Scientist: The binder covers a largely β-stranded surface of a dirigent protein from a flowering plant, laying its first strand between target strands and resting a sheet and helix against neighboring loops. It is a 79-residue minibinder.

The target is: MIADDHLTETPDPTSKLLGKAQGLYSSISQSDITFLMALNFVFTEGKYNGSTISIFGKNSVLSKVREIPVVGGTGMFRFARGYALAKTYVSNATTLNAIVEYDVHVLHY

The starting binder is: SRLRIYRRLEGPAALVVKTPDGLSLLLALDVPDPDDPDGGYKGVQWEVPYDPSMTDADIRAILRREYLAAEEEERRRAQ

A model of the two together, with the target as the first chain:
């Protein structure tokens, strides 16, 4: 399944656009329902404009907080390593939309 | 460096998967967790039988039904 979502600075509906989260995910277990996720944080605005952070790994969607490795990046994030902690900030029963907070800890040259 | 960024998702995760029993629609949603003192969310997941003739409207109806059922189940479990 393809992901192509807006990234914003805050959860507020009028928040500043930072860029896009683009990638894919798939089911990786027939006994447990877990996702393999490859996601690029592509910055199109602000001081990181033109750079990317790439995360790749298991997304344990049943956990409140999910840890996904930072495996690299481009531009300002060249040689990036680290981790991203993902948690759902809010979900909506009517629209089925959600906002996921990523707390990204990144080391880069 | 530390960044806090917000990914704005349109709709839940839904995948068609092949199982030993045939095609299934795998759903993953976050619902309110009444046991979370911070008012947070927890993930729930389902498999439902998948019919290739389903439209997007059919799939969204199933997803909404499962979201509401999951929310009610978590509320009942927390009592």
């Amino acid at each position: 399944m393809i992901a192509d979502d807006h990234l914003t600075e805050t959860p507020d509906p009028t928040s500043k656009l930072l860029g896009k989260a683009q990638g894919l995910y798939s089911s990786i277990s027939q006994s447990d329902i877990t996702f393999l996720m490859a996601l690029n944080f592509v910055f199109t605005e602000g001081k990181y404009n033109g750079s990317t952070i790439s995360i790749f790994g298991k997304n344990s969607v049943l956990s409140k907080v999910r840890e996904i490795p930072v495996v690299g990046g481009t531009g300002m994030f060249r040689f990036a390593r680290g981790y991203a902690l993902a948690k759902t900030y809010v979900s909506n029963a009517t629209t089925l939309n959600a906002i996921v907070e990523y707390d990204v800890h990144v080391l880069h040259y | 460096s530390r960044l806090r960024i917000y990914r704005r998702l349109e709709g839940p995760a839904a995948l068609v998967v092949k199982t030993p029993d045939g095609l299934s629609l795998l759903l993953a949603l976050d619902v309110p967790d009444p046991d979370d003192p911070d008012g947070g969310y927890k993930g729930v997941q389902w498999e439902v039988p998948y019919d290739p003739s389903m439209t997007d409207a059919d799939i969204r109806a199933i997803l909404r039904r499962e979201y509401l059922a999951a929310e009610e189940e978590e509320r009942r479990r927390a009592q």

Colleague: Every structure and outcome here comes from prediction, with no binding measured. Each variant is compared with the working design, the best so far, and edited positions always belong to the binder.

Scientist: How should P20→K + Q45→K + R64→P rank? P20 grazes target Q30, Q45 packs against target I33 and L62, and helical R64 hydrogen-bonds to the target's T94 backbone.

Colleague: Below the working design, by prediction. None of the new residues keeps a steady contact, and the pose shifts. Proline may disturb the helix, but the edits' effects can't be separated.

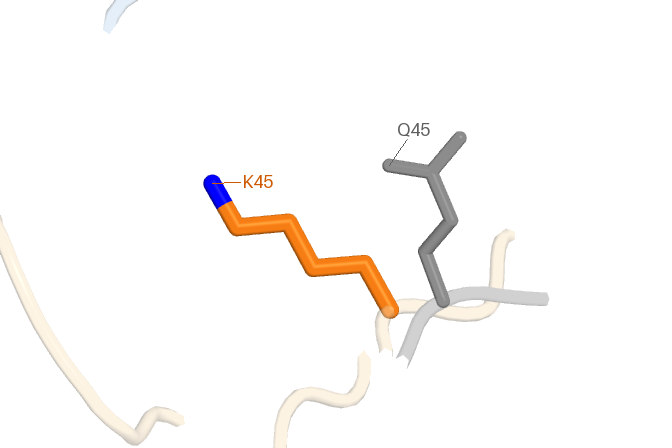
Q45→K with the old binder overlaid on the new pose, old side chain gray and new orange; target residues, blue in close-ups, are too distant to draw here. In every panel, a dashed line is a polar contact in that particular model; the text counts only contacts that most of the models share.

Scientist: Should I prioritize Y41→V + Q45→S + L63→F? Y41 lies across target T88 through S91, Q45 meets target I33 and L62, and L63 meets target L96.

Colleague: No, predicted binding falls. S45 and F63 keep those partners, but V41 reaches only target T88. Losing the broad aromatic ring is a plausible cause, though it isn't isolated.

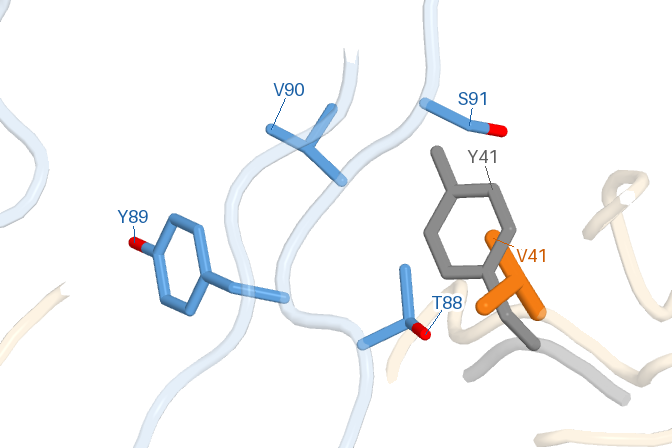
Y41→V beside target T88, Y89, V90 and S91.

Scientist: Would R7→E + G43→Q mature affinity? First-strand R7 forms a salt bridge with target D5, hydrogen-bonds to target Y102 and packs on target A21 and L39. G43 skims target V61 and L62.

Colleague: No, predicted affinity stays about flat. E7 puts like charge near target D5 but keeps the Y102 bond and its backbone pairing, while Q43 bonds to target N59. Either the salt bridge matters little or the edits offset each other.

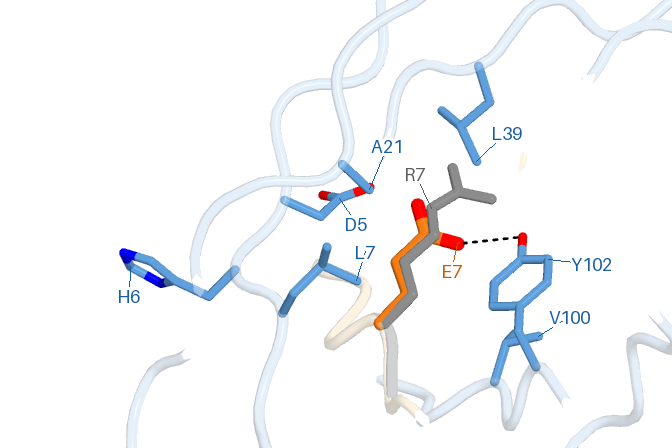
R7→E among target D5, A21, L39, V100 and Y102.

Scientist: True or false: Y6→P + L26→I + D36→G boosts affinity. Y6 pairs its backbone with target T8 and packs against target P11, Y89, I99 and E101. L26 touches target F35, and D36 forms a salt bridge with target K64.

Colleague: False; the prediction is far worse, with no reliable placement of the binder. Proline lacks the amide hydrogen used in strand pairing and removes the ring too, making Y6→P my main suspect.

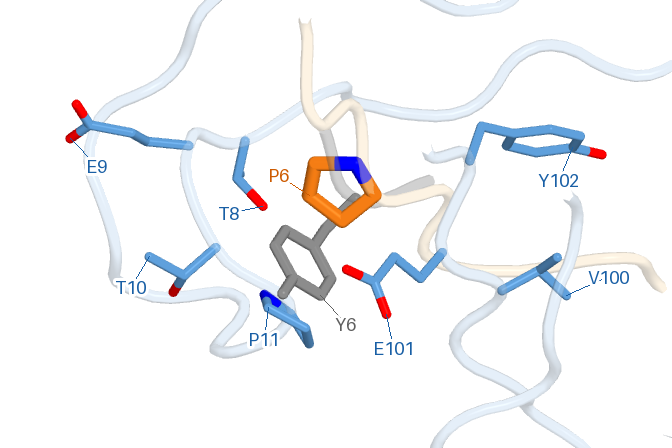
Y6→P near target T8, P11 and E101.

Scientist: Say we engineer in L9→Y + Y41→S. L9 pairs with the target's A98 backbone and packs on target A98 and V100; Y41 covers target T88 through S91. Gain, loss or no real change?

Colleague: A large predicted loss, again without a trustworthy complex. Tyrosine may crowd position 9, serine may leave the patch at 41 bare, or both.

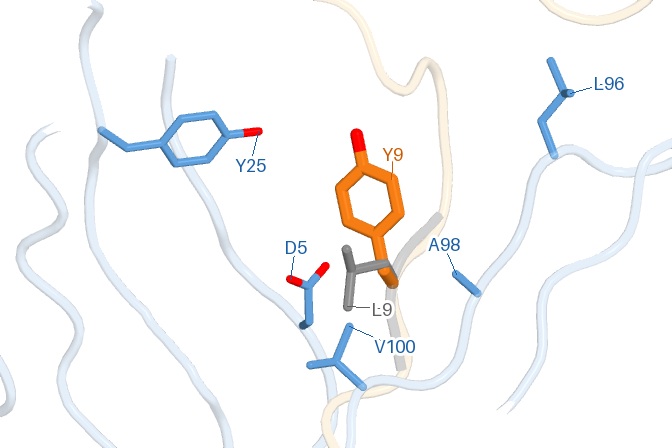
L9→Y near target Y25, A98 and V100.

Scientist: Where does D36→A rank? That is the loop aspartate paired with target K64.

Colleague: About level in the predictions. Alanine hardly reaches the lysine, so this salt bridge seems dispensable, perhaps because water competes for charges on a loop.

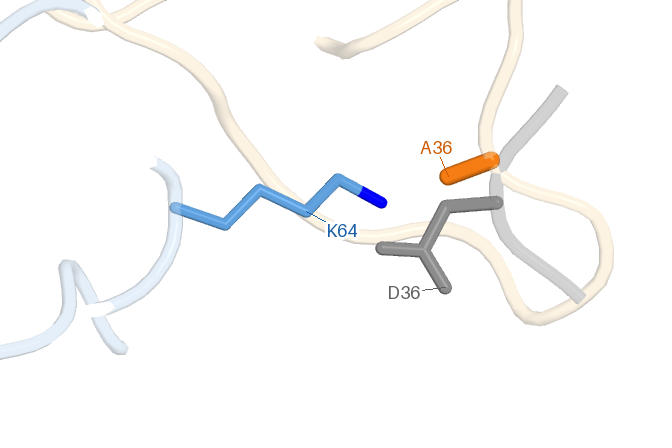
D36→A beside target K64.

Scientist: Is I5→M worth prioritizing? First-strand I5 nestles against target L7, L18, F41 and V104.

Colleague: Not particularly; predicted binding is essentially unchanged. Methionine trades target V104 for F43 and keeps the backbone pairing with target Y102. This greasy pocket apparently accepts either shape.

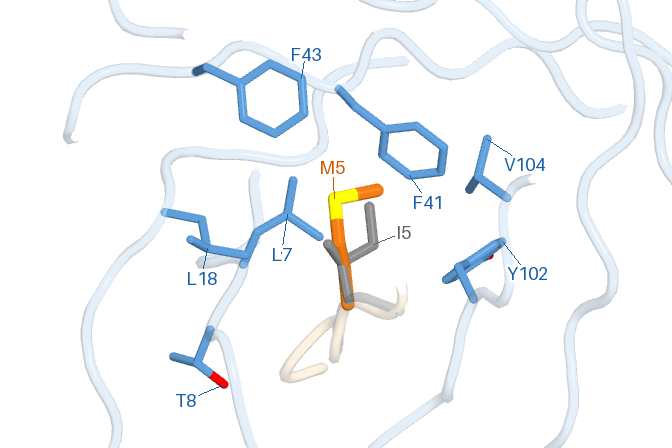
I5→M among target L7, L18, F41, F43 and V104.

Scientist: Would R64→H count as affinity-maturing? The arginine bonds to the target's T94 backbone.

Colleague: No, computed affinity stays flat. Histidine only brushes target A93, T94 and L96, and binder Y67 loses its bond to target S91. Neither bond seems essential here.

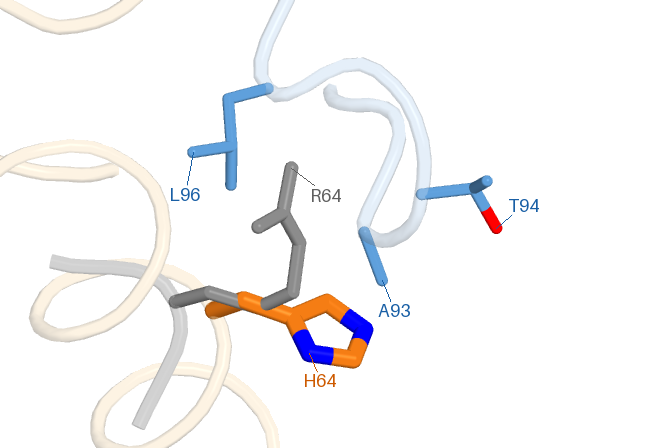
R64→H near target A93, T94 and L96.

Scientist: True or false: S1→F raises affinity. S1 pairs with the target's V106 backbone and bonds to target H108.

Colleague: False; modelled affinity stays level. The ring packs on target Y48, F77 and V106, but the H108 bond goes and binder L3 loses target F77. It looks like an even exchange.

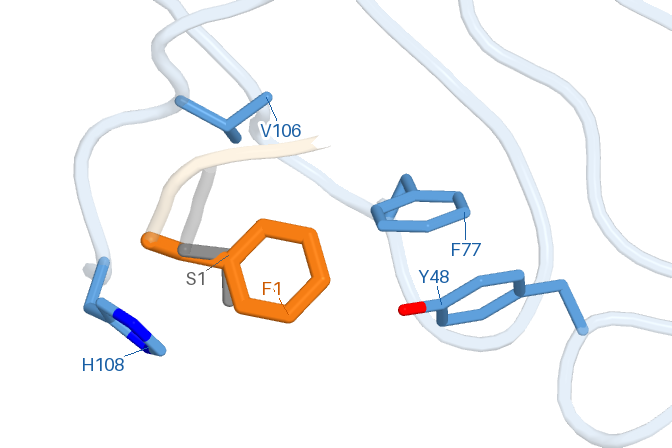
S1→F among target Y48, F77, V106 and H108.

Scientist: Suppose we introduce G11→D + W46→R. Loop residue G11 makes a backbone bond to target N97, while W46, in the fourth strand, has no lasting target contact. Gain, loss or neither?

Colleague: A predicted gain, so this becomes the working design. D11 only grazes target L96, and R46 makes no steady contact. Elsewhere, binder D33 gains a salt bridge with target K64, and binder Y41 a backbone bond to it. The benefit may be indirect; the edited residues' own contacts don't explain it.

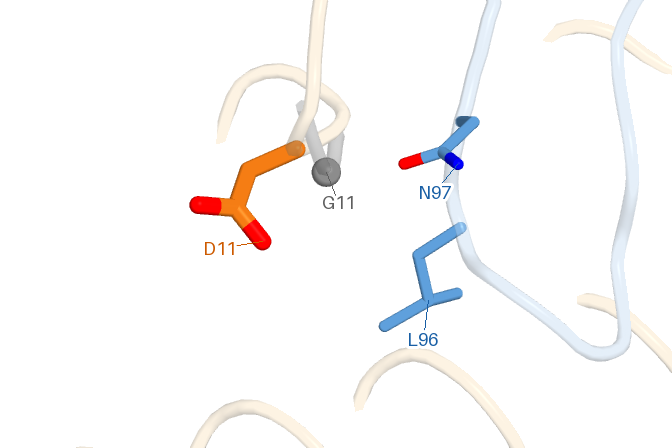
G11→D near target L96 and N97.

Scientist: How does E71→Q rank against that design? E71, on the helix, just reaches target A93.

Colleague: Level with it, as predicted binding goes. Glutamine makes the same glancing contact, so charge probably matters little at this edge.

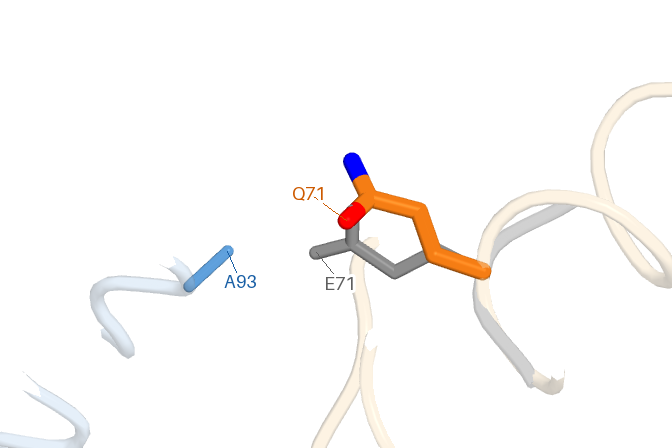
E71→Q beside target A93.

Scientist: Should L9→Q be a priority? The leucine packs on target A98 and V100.

Colleague: There's no particular reason; expected binding barely moves. Glutamine loses target V100 but keeps the packing and backbone bond with A98. A hydrophobic side chain seems optional here.

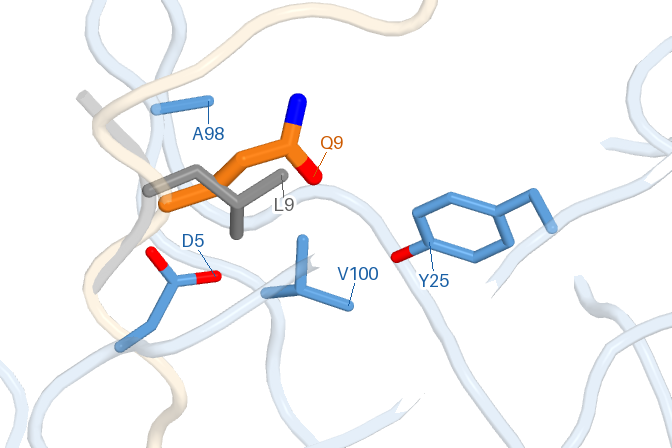
L9→Q near target A98 and V100.

Scientist: Would R8→E + D30→N + G43→A mature affinity? R8 pairs with the target's H6 backbone, bonds to target T8, P11 and D12, and packs on target I99. D30 bonds to target T88 and S91, and G43 skims target V61 and L62.

Colleague: Yes, in the predictions, and all three edits carry forward. E8 gives up the side-chain bonds but keeps the pairing and packs on target P13 and I99. N30 preserves its bonds, A43 packs on target L62, and binder D11 now pairs with the target's L96 backbone. A snugger fit may be responsible, but no single edit can take the credit.

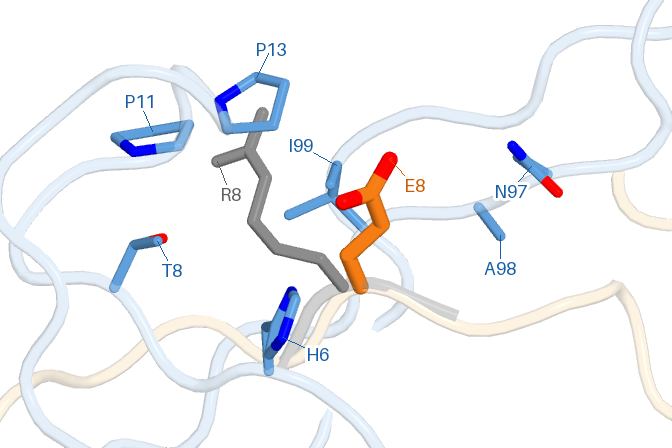
R8→E near target H6, T8, P13 and I99.

Scientist: True or false: L9→Y + D11→N + D33→R boosts affinity. L9 sits on target A98 and V100, D11 pairs with target L96, and D33 forms a salt bridge with target K64.

Colleague: False; predicted affinity drops steeply. Y9 and N11 keep those contacts, while R33 puts positive charge beside the target lysine. Repulsion is plausible, though L9→Y has now appeared in two much weaker predictions and remains a suspect.

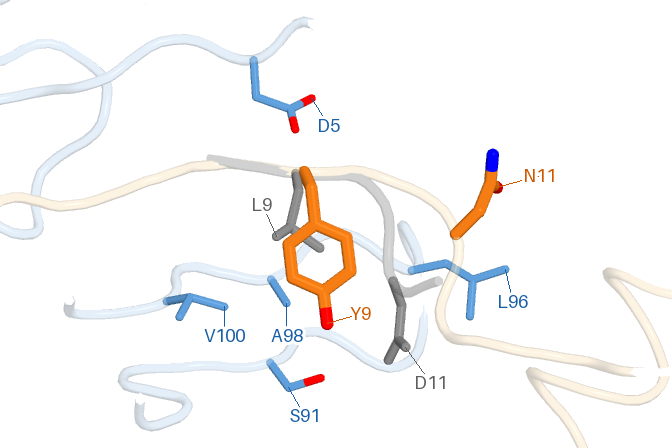
L9→Y + D11→N near target S91, L96, A98 and V100.

Scientist: Say we make L15→Q. In the working design this second-strand leucine packs on target S27. Gain, loss or no real change?

Colleague: A predicted gain, and it joins the working design. Glutamine hydrogen-bonds to target S27 and the target's S29 backbone, and packs on target I33. Its amide probably satisfies polar groups that leucine could only cover.

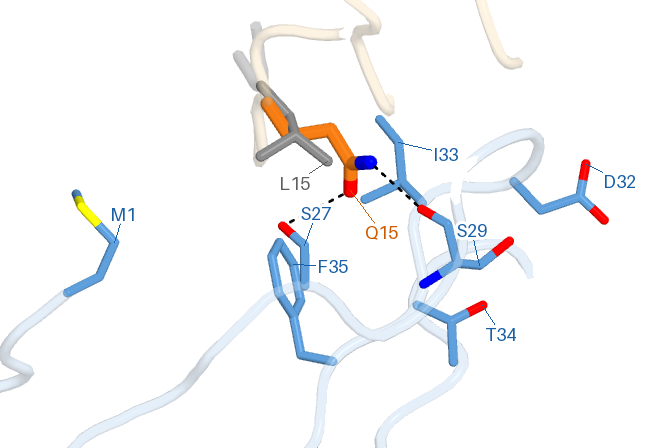
L15→Q among target S27, S29 and I33.

Scientist: How should E8→R + E10→Q + R64→Q rank? E8 packs on target P13 and I99, E10 brushes target L96 and N97, and R64 bonds to target T94 and packs on target L96.

Colleague: Below the working design, by prediction. R8 regains its hydrogen bonds, Q10 stays peripheral and Q64 keeps the arginine's contacts. However, binder D11 loses its bond to target S91 and its packing on target N97 and A98. Loosening that loop may outweigh the bonds recovered.

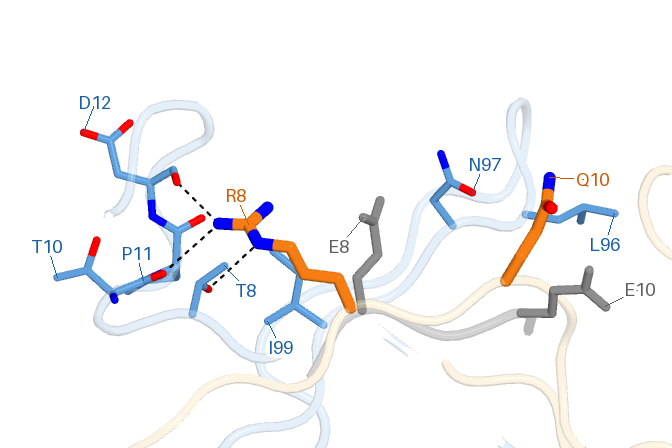
E8→R + E10→Q near target T8, P11, D12, L96 and N97.

Scientist: Should I prioritize A14→I + A28→L + D33→L? A14 grazes target F35, A28 packs on target I33, and D33 pairs with target K64.

Colleague: No, predicted binding falls sharply. I14 and L33 hold no steady contact, L28 meets target V61 instead, and binder D11 loses its bonds to target S91 and L96. Added bulk may unseat the sheet, and the lost salt bridge could contribute.

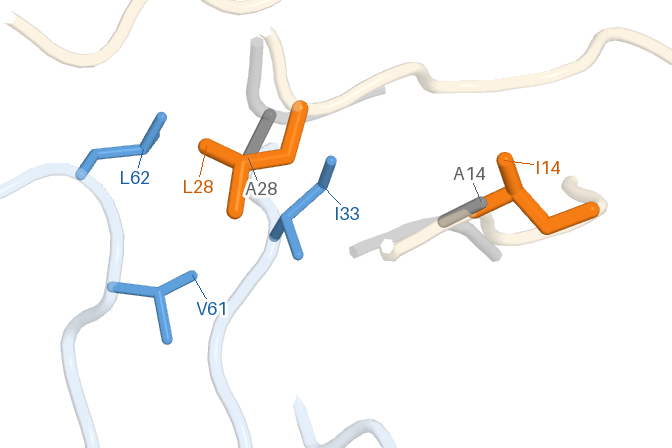
A28→L + A14→I near target I33, V61 and L62.

Scientist: Would R7→F be affinity-maturing? R7 has its salt bridge with target D5, hydrogen bond to target Y102 and packing on target A21 and L39.

Colleague: No, it severely erodes predicted affinity. The ring adds packing on target L7, F41 and V100, but both polar side-chain contacts vanish, and binder E8 loses its pairing with target H6. Since the glutamate variant held level, charge alone is an unlikely explanation. The site may need a flexible chain whose polar tip reaches target Y102.

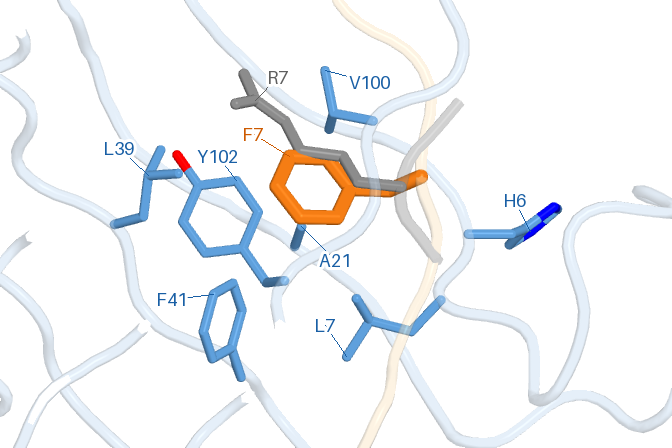
R7→F among target L7, A21, L39, F41, V100 and Y102.

Scientist: Which design comes out best overall?

Colleague: The one carrying R8→E + G11→D + L15→Q + D30→N + G43→A + W46→R. It is predicted to bind far better than the start, with a confidently modelled interface.

Its sequence is: SRLRIYRELEDPAAQVVKTPDGLSLLLALNVPDPDDPDGGYKAVQREVPYDPSMTDADIRAILRREYLAAEEEERRRAQ

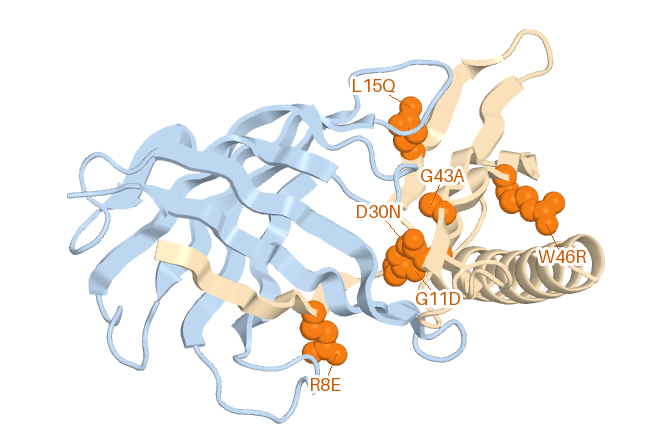
The final complex, with the target pale blue, the binder pale orange and side chains that differ from the start as orange spheres.

Scientist: So what does this target want from a binder?

Colleague: The predictions favor an unbroken first strand, pairing with target A98 through V106 on one side and target H6 and T8 on the other. Binder L3 and I5 supply hydrophobic packing, with methionine also tolerated at 5. Y6 lays a ring across the surface, and position 7 suits a flexible polar side chain.

Beyond that strand, they favor glutamine at binder position 15 for target S27 and S29, and D11 seated against target S91 and L96 through A98. They also support keeping Y41 on target Y89 through S91, alanines at 28 and 43, D33 near target K64 and the helix against target L96, although that evidence comes from combined edits. Binder positions 1, 36 and 71 offer some freedom.

The clearest thing to avoid is phenylalanine at binder position 7. With less certainty, the predictions disfavor proline in the first strand or helix, tyrosine at 9, a small residue at 41, extra bulk at 14 and 28, and positive charge facing target K64.